Interviewer: The target is a GpW family protein from Bacillota: MSRLTDLQARLSQYTTCEKAILDGAQDYSIGSRRLTRANLKDISDMIRYLEREIAIETSRQSGGGRNRSYGIIPRDF

The starting nanobody, numbered sequentially along its chain, is: QVQLQESGGGLVQAGESLRLSCAASGGTFSLQVMGWFRQAPGKEREFVASIVLRYGKTYAMDFVKGRFTISRDNSKNTLYLQMNSLKPEDTAVYYCAAALYFRGGRGEPDYDYWGQGTQVTVSS

Modelled complex:
């Protein structure tokens, strides 16, 4: 899969997770990790990181310049 | 810096409607939640309604359900509060607020940015 496709798939996982928890789910699993309401800040940070990386990759593929990420890169759970 | 500016307040009769607007500017792309609060004279500021910007999920207090509707425009830079069937007890300064993160309860005082408020006065 291309980097853009991989980033989009990860974004879909995390947004589905965030929406499920906001809709009342007690937890949601991504890979081997179980995420809960206690993880909402970290989930939001990952979503923001992925959105920025997608924007950078989209710009790079259309011939645009590379932008720096924000200073904190969240870890996958 | 996110800046929020409310408008649309005024004097109305009981039973009438008003639509409040909140224009957001600055680094708004990072906002997760926007909402409305109100503060009546001599009372603490209280949560009215909020919207999760990515998903459009809304929360509203029971005292306004069926009468007030929170929404936003397609640009995501303007938040609205449609207030129908207004009552004198709705008289307050209405504040727009925004947060970088959804942090637990809907009415938690954890919003990062606040507007200056717009006065709504409902006469009997």

Designer: Every structure and binding outcome here is computed, and none is measured.

Interviewer: Would Gln32 to Asn with Lys57 to Leu strengthen the binder's grip on the target?

Designer: Yes, the pair strengthens predicted binding and becomes the running best. In CDR1, position 32 trades a hydrogen bond to target Glu18 for one to Ser44. In CDR2, position 57 gives up a salt bridge with target Asp23 to lie against Lys19, Leu22 and Asp23, a helical patch whose nonpolar parts may suit leucine. Binder Phe102 also gains contact with target Leu40, while binder Tyr101 loses its packing against target Asp45. Neither substitution can take the credit alone.

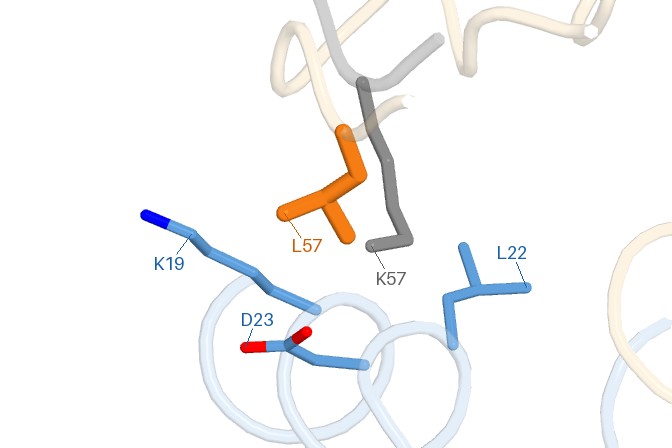
Binder Lys57 to Leu beside target Lys19, Leu22 and Asp23, with the old side chain gray, the new one orange and target residues blue. Here and below, any dashes link polar atoms that lie close in one sampled model; the discussion ignores those that don't recur across predictions.

Interviewer: What follows from binder Phe29 to Tyr with Tyr101 to Val?

Designer: Decline, and a large one: no reliable pose is predicted. Phe29 has no stable target contact, but Tyr101 in CDR3 rests against target Lys41, Ser44 and Arg48 and hydrogen-bonds to Arg48. Valine lacks both ring and hydroxyl, making it the likelier cause.

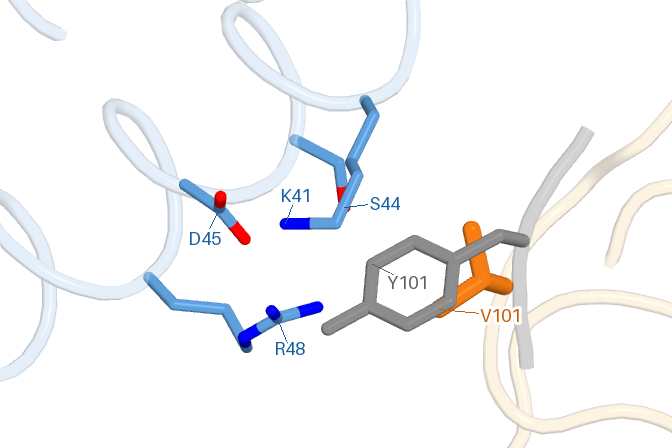
Binder Tyr101 to Val, with target Lys41, Ser44, Asp45 and Arg48.

Interviewer: Tell me whether binder Leu57 to Lys with Arg106 to Tyr affects binding.

Designer: It seems to: predicted binding weakens. Lysine recovers the salt bridge to target Asp23 but loses leucine's packing, and position 106 loses a glancing contact with target Arg37. Binder Arg54 gains contact with target Ile47, while binder Phe102 leaves target Leu40. An exposed salt bridge, competing with water, may not repay the lost packing.

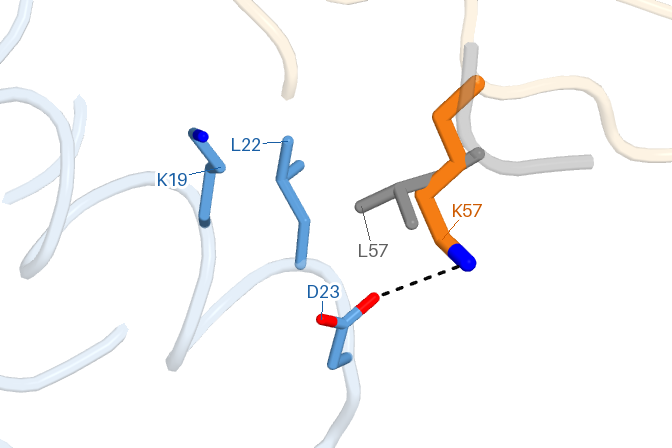
Binder Leu57 to Lys, with target Lys19, Leu22 and Asp23.

Interviewer: What happens when the binder carries Val52 to Gly and Arg54 to Pro?

Designer: Binding probably deteriorates sharply, with no convincing complex predicted. Val52 only brushes target Leu22, whereas Arg54 forms salt bridges with target Glu18 and Glu51. Proline removes that positive charge, and either substitution could also distort CDR2.

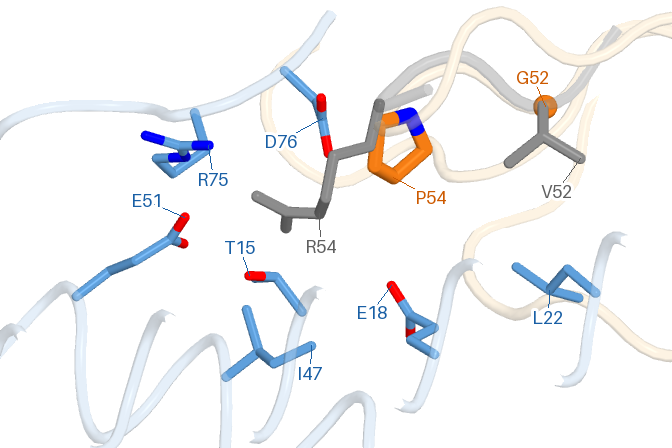
Binder Arg54 to Pro and Val52 to Gly, laid onto the earlier pose near target Glu18, Leu22 and Glu51.

Interviewer: Does binder Val52 to Ile with Leu57 to Lys bring stronger binding than the running best?

Designer: No, modelled binding weakens. The larger isoleucine sits more fully against target Leu22, but lysine again exchanges packing for the Asp23 salt bridge. Binder Arg54 gains contacts with target Ser44 and Ile47, while binder Tyr55 loses its hydrogen bond to target Thr15 and binder Phe102 leaves target Leu40. Any benefit from isoleucine may be masked by lysine.

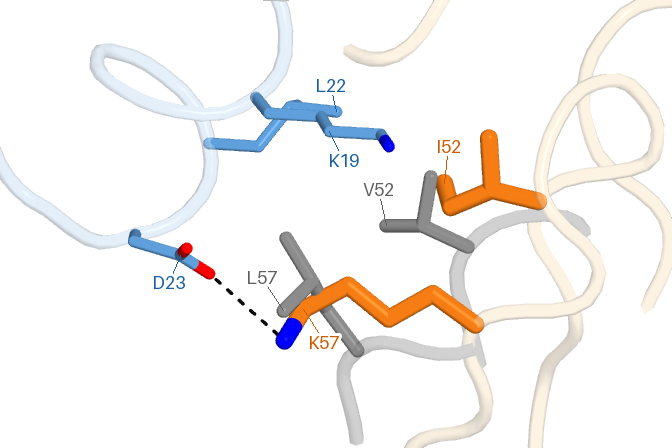
Binder Leu57 to Lys and Val52 to Ile, with target Lys19, Leu22 and Asp23.

Interviewer: Does the variant with binder Leu31 to Glu and Leu57 to Asp enhance binding?

Designer: No, it greatly reduces predicted binding and leaves the pose uncertain. Leu31 has no lasting target contact. Aspartate at 57 would replace a nonpolar contact with a negative charge beside target Asp23, so repulsion is a plausible contributor.

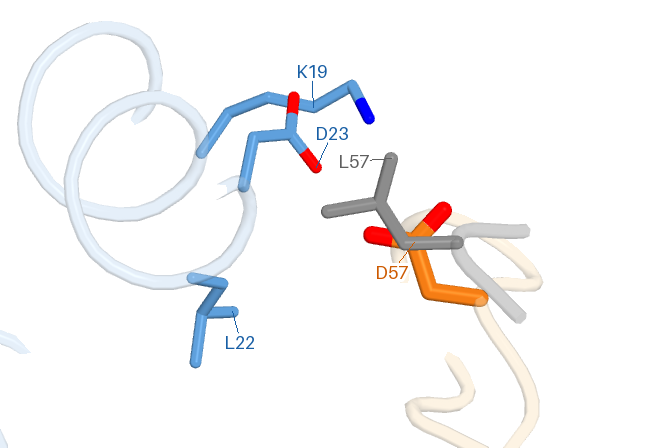
Binder Leu57 to Asp, with target Lys19, Leu22 and Asp23.

Interviewer: Would Asn32 to Arg strengthen the binder's grip?

Designer: No, predicted binding stays roughly where it is, so the running best keeps asparagine. The hydrogen bond to target Ser44 disappears, and the new positive charge sits near target Arg48. Both look unfavorable, so the contacts don't explain the tolerance, though that hydrogen bond appears dispensable.

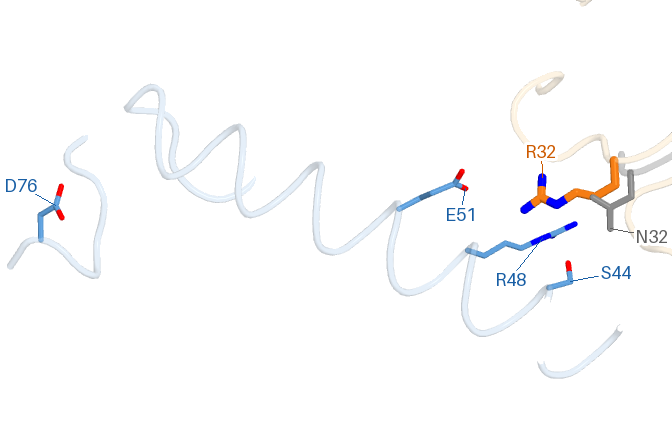
Binder Asn32 to Arg, with target Ser44, Arg48, Glu51 and Asp76.

Interviewer: Give me a verdict on binder Arg54 to Val with Leu57 to Lys.

Designer: Decline. The predicted loss is large, with no dependable pose. Valine cannot make salt bridges to target Glu18 and Glu51. Earlier variants with Lys57 still dock, so losing Arg54 probably accounts for the extra damage.

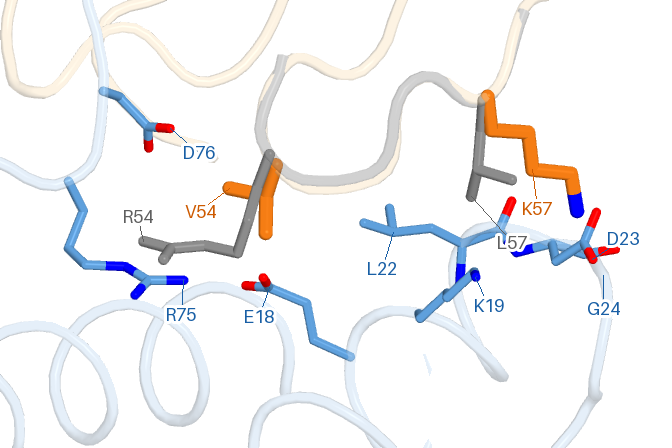
Binder Arg54 to Val and Leu57 to Lys, laid onto the earlier pose near target Glu18, Lys19, Leu22 and Asp23.

Interviewer: Does binder Phe29 to Glu with Arg54 to Lys affect binding?

Designer: It seems to: computed binding weakens greatly, and no clear pose emerges. Lysine keeps the charge but lacks arginine's broad guanidinium group, which may be needed to engage target Glu18 and Glu51. However, Phe29 could support CDR1's shape without a steady target contact, so its replacement may matter too.

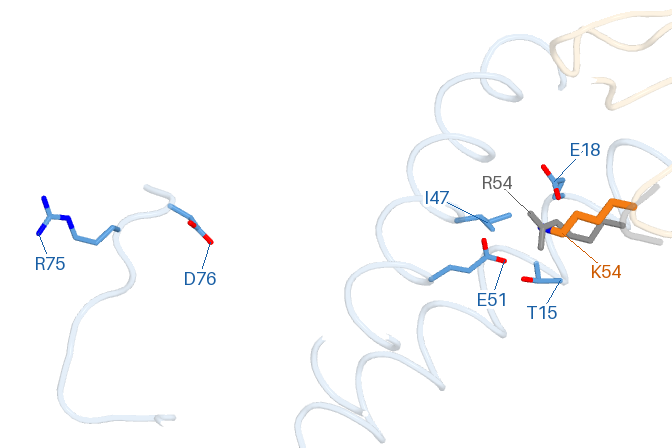
Binder Arg54 to Lys, with target residues including Glu18, Ile47 and Glu51.

Interviewer: What happens when the binder carries Leu31 to Val and Tyr101 to Lys?

Designer: Binding probably deteriorates badly, as the prediction cannot place the binder reliably. Position 31 has no steady contact to lose. Lysine at 101 removes the aromatic surface and would bring positive charge near target Lys41 and Arg48, which looks a poor match.

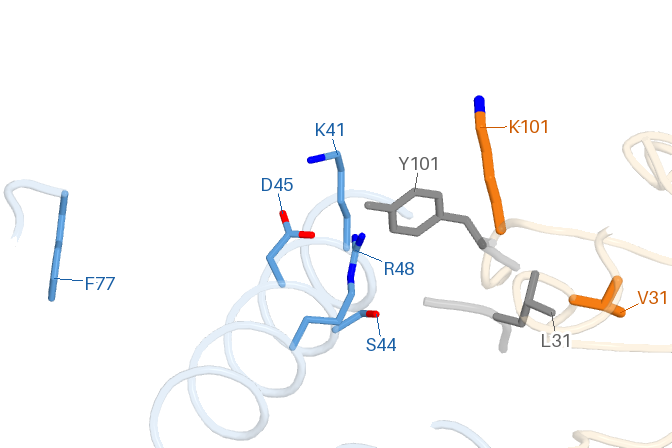
Binder Tyr101 to Lys and Leu31 to Val, with target Lys41, Ser44, Asp45, Arg48 and Phe77.

Interviewer: Does binder Thr28 to Val give stronger binding than the running best?

Designer: No, predicted binding about matches it, and threonine stays. Neither side chain makes a persistent target contact, which fits the small consequence of swapping a hydroxyl for a methyl group.

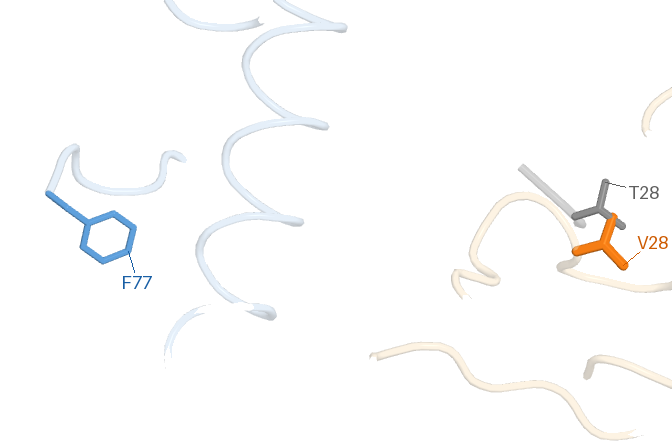
Binder Thr28 to Val, with target Phe77.

Interviewer: Does the variant with binder Leu31 to Trp and Leu57 to Arg enhance binding?

Designer: No, it reduces modelled binding. Tryptophan finds no stable contact. Arginine keeps contact with target Leu22 and forms a salt bridge to Asp23, but loses the packing against Lys19 and Asp23. The pose shifts: binder Asn32 switches from target Ser44 to Glu18, and binder Arg54 and Tyr101 reach target Ile47 and Leu40, respectively. Again, a salt bridge at 57 seems a poor trade for leucine's fit.

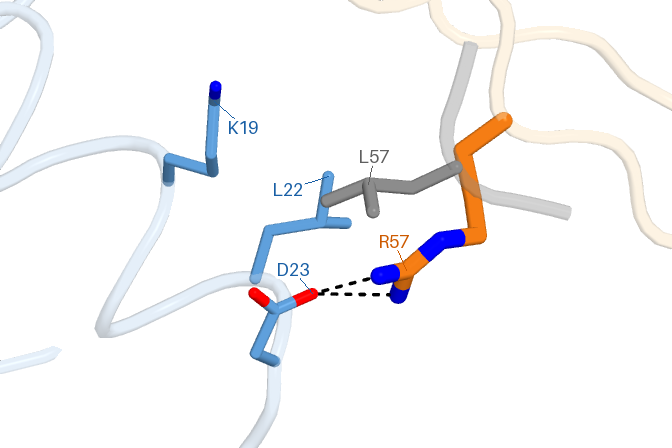
Binder Leu57 to Arg, with target Lys19, Leu22 and Asp23.

Interviewer: Would Thr28 to Trp with Tyr55 to Gln tighten the binder's hold?

Designer: No, the predicted grip is far weaker, without a trustworthy pose. Thr28 has no steady partner, but Tyr55 lies against target Glu18, Lys19 and Leu22 and hydrogen-bonds to Glu18 and the Thr15 backbone. Glutamine can form hydrogen bonds but probably cannot replace the ring's packing. The bulky tryptophan may also contribute.

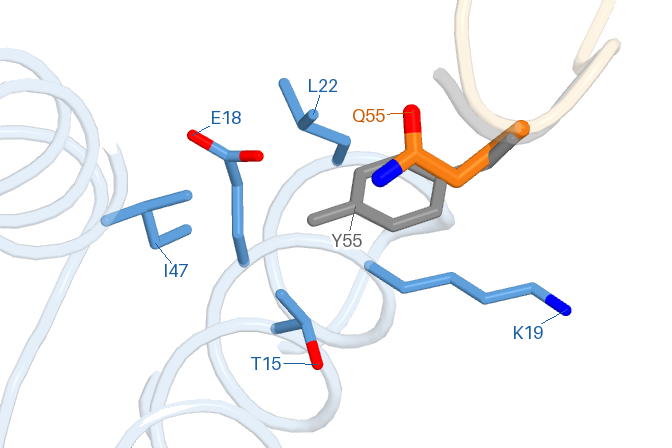
Binder Tyr55 to Gln, laid onto the earlier pose near target Thr15, Glu18, Lys19 and Leu22.

Interviewer: And binder Tyr55 to Asp alone?

Designer: Decline, predicted to be severe, with no settled pose. This substitution isolates position 55. Aspartate removes the ring and would put a negative charge near target Glu18, and either effect could explain the loss.

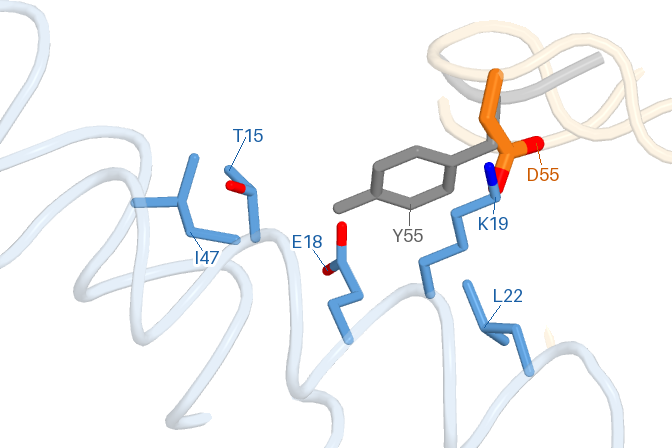
Binder Tyr55 to Asp, laid onto the earlier pose near target Thr15, Glu18, Lys19 and Leu22.

Interviewer: Tell me whether binder Phe102 to Leu affects binding.

Designer: It seems to: predicted binding falls steeply, and the binder no longer docks convincingly. Phe102 nestles against target Leu22 and Leu40. Leucine is also hydrophobic, so this site apparently needs the ring's reach or flat shape as well.

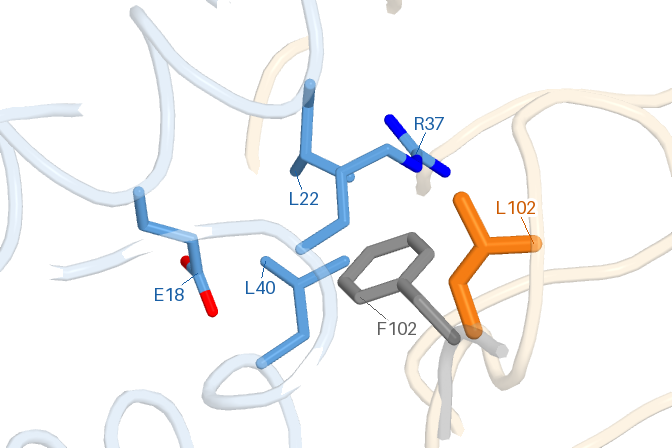
Binder Phe102 to Leu, with target Glu18, Leu22, Arg37 and Leu40.

Interviewer: What happens when the binder carries Asn32 to Val and Glu108 to Asp?

Designer: Binding probably improves, according to the prediction, and both substitutions join the running best. Valine gives up the hydrogen bond to target Ser44 and only grazes Ser44 and Arg48. Position 108 has no stable target contact before or after. The pose shifts, but the contacts don't explain the gain or show which substitution supplies it.

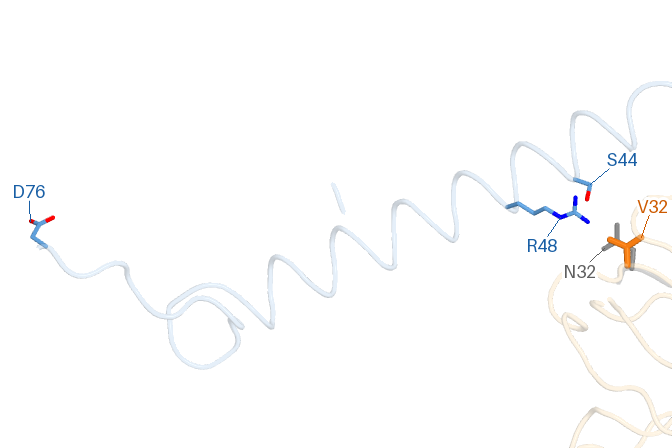
Binder Asn32 to Val, with target Ser44, Arg48 and Asp76.

Interviewer: Does binder Arg103 to Tyr bring stronger binding than this running best?

Designer: Yes, stronger binding is predicted, and the substitution is carried forward. Arginine skims target Arg37, while tyrosine has no steady target contact. Nearby, binder Tyr101 gains packing against target Ser44 and Asp45 and a hydrogen bond to Asp45, although binder Phe102 loses a contact with target Glu18. The benefit may be indirect, with less repulsion from Arg37 letting CDR3 settle better.

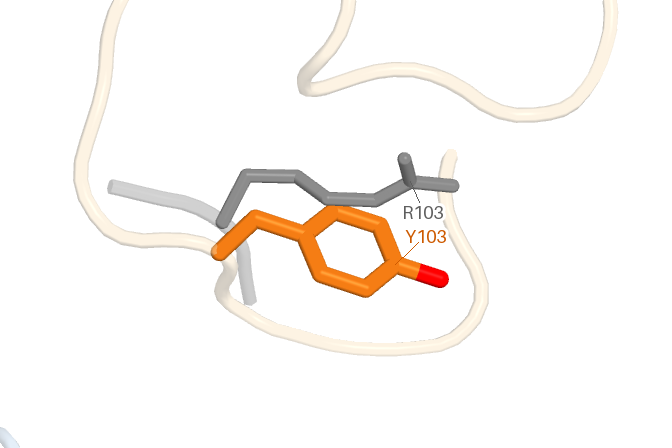
Binder Arg103 to Tyr, with no target residue close enough to be drawn.

Interviewer: Does the variant with binder Leu57 to Lys and Tyr101 to Phe enhance binding?

Designer: No, it drastically reduces expected binding, leaving no credible pose. Phenylalanine keeps the ring but lacks the hydroxyl, and Tyr101 hydrogen-bonds to target Asp45 and Arg48. That suggests the hydroxyl matters, although losing Leu57's packing probably contributes too.

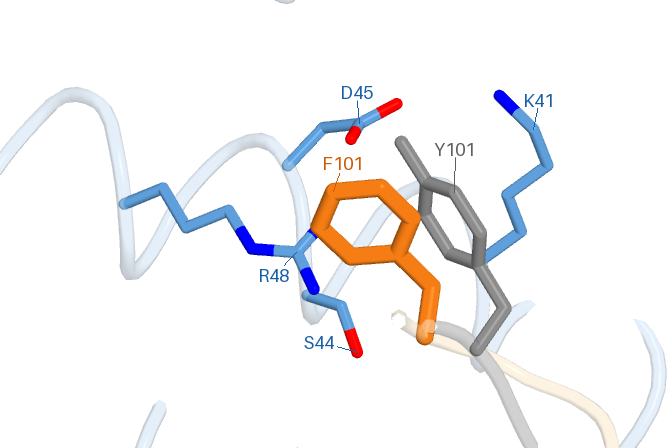
Binder Tyr101 to Phe, laid onto the earlier pose near target Lys41, Ser44, Asp45 and Arg48.

Interviewer: Which design is best overall?

Designer: The one carrying Gln32 to Val, Lys57 to Leu, Arg103 to Tyr and Glu108 to Asp. It is predicted to bind far better than the start, with moderate confidence in its interface. Its sequence is: QVQLQESGGGLVQAGESLRLSCAASGGTFSLVVMGWFRQAPGKEREFVASIVLRYGLTYAMDFVKGRFTISRDNSKNTLYLQMNSLKPEDTAVYYCAAALYFYGGRGDPDYDYWGQGTQVTVSS

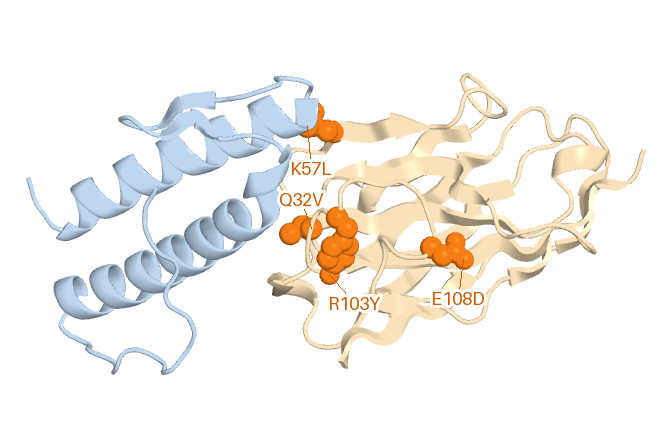
The whole final complex, with the target pale blue, the binder pale orange and side chains that differ from the start as orange spheres.

Interviewer: What does this target want from a binder?

Designer: The predictions favor three aromatic side chains against the target's helices. Binder Tyr55 covers target Thr15, Glu18, Lys19 and Leu22, and binder Tyr101 covers target Lys41, Ser44, Asp45 and Arg48, both adding hydrogen bonds. Binder Phe102 spans target Leu22 and Leu40. They also favor binder Arg54, paired with target Glu51 in the final design, and a nonpolar leucine at 57. The backbones of binder Ser30 and Leu100 hydrogen-bond to target Arg48.

On the binder, position 32 accepts varied side chains, and tyrosine is preferred to arginine at 103. The predictions argue against removing the three interface rings, replacing Arg54, putting a charge at 57, or assuming that a similar side chain will do. That evidence is most direct at 55, 102 and 103, since 54, 57 and 101 change only alongside other substitutions.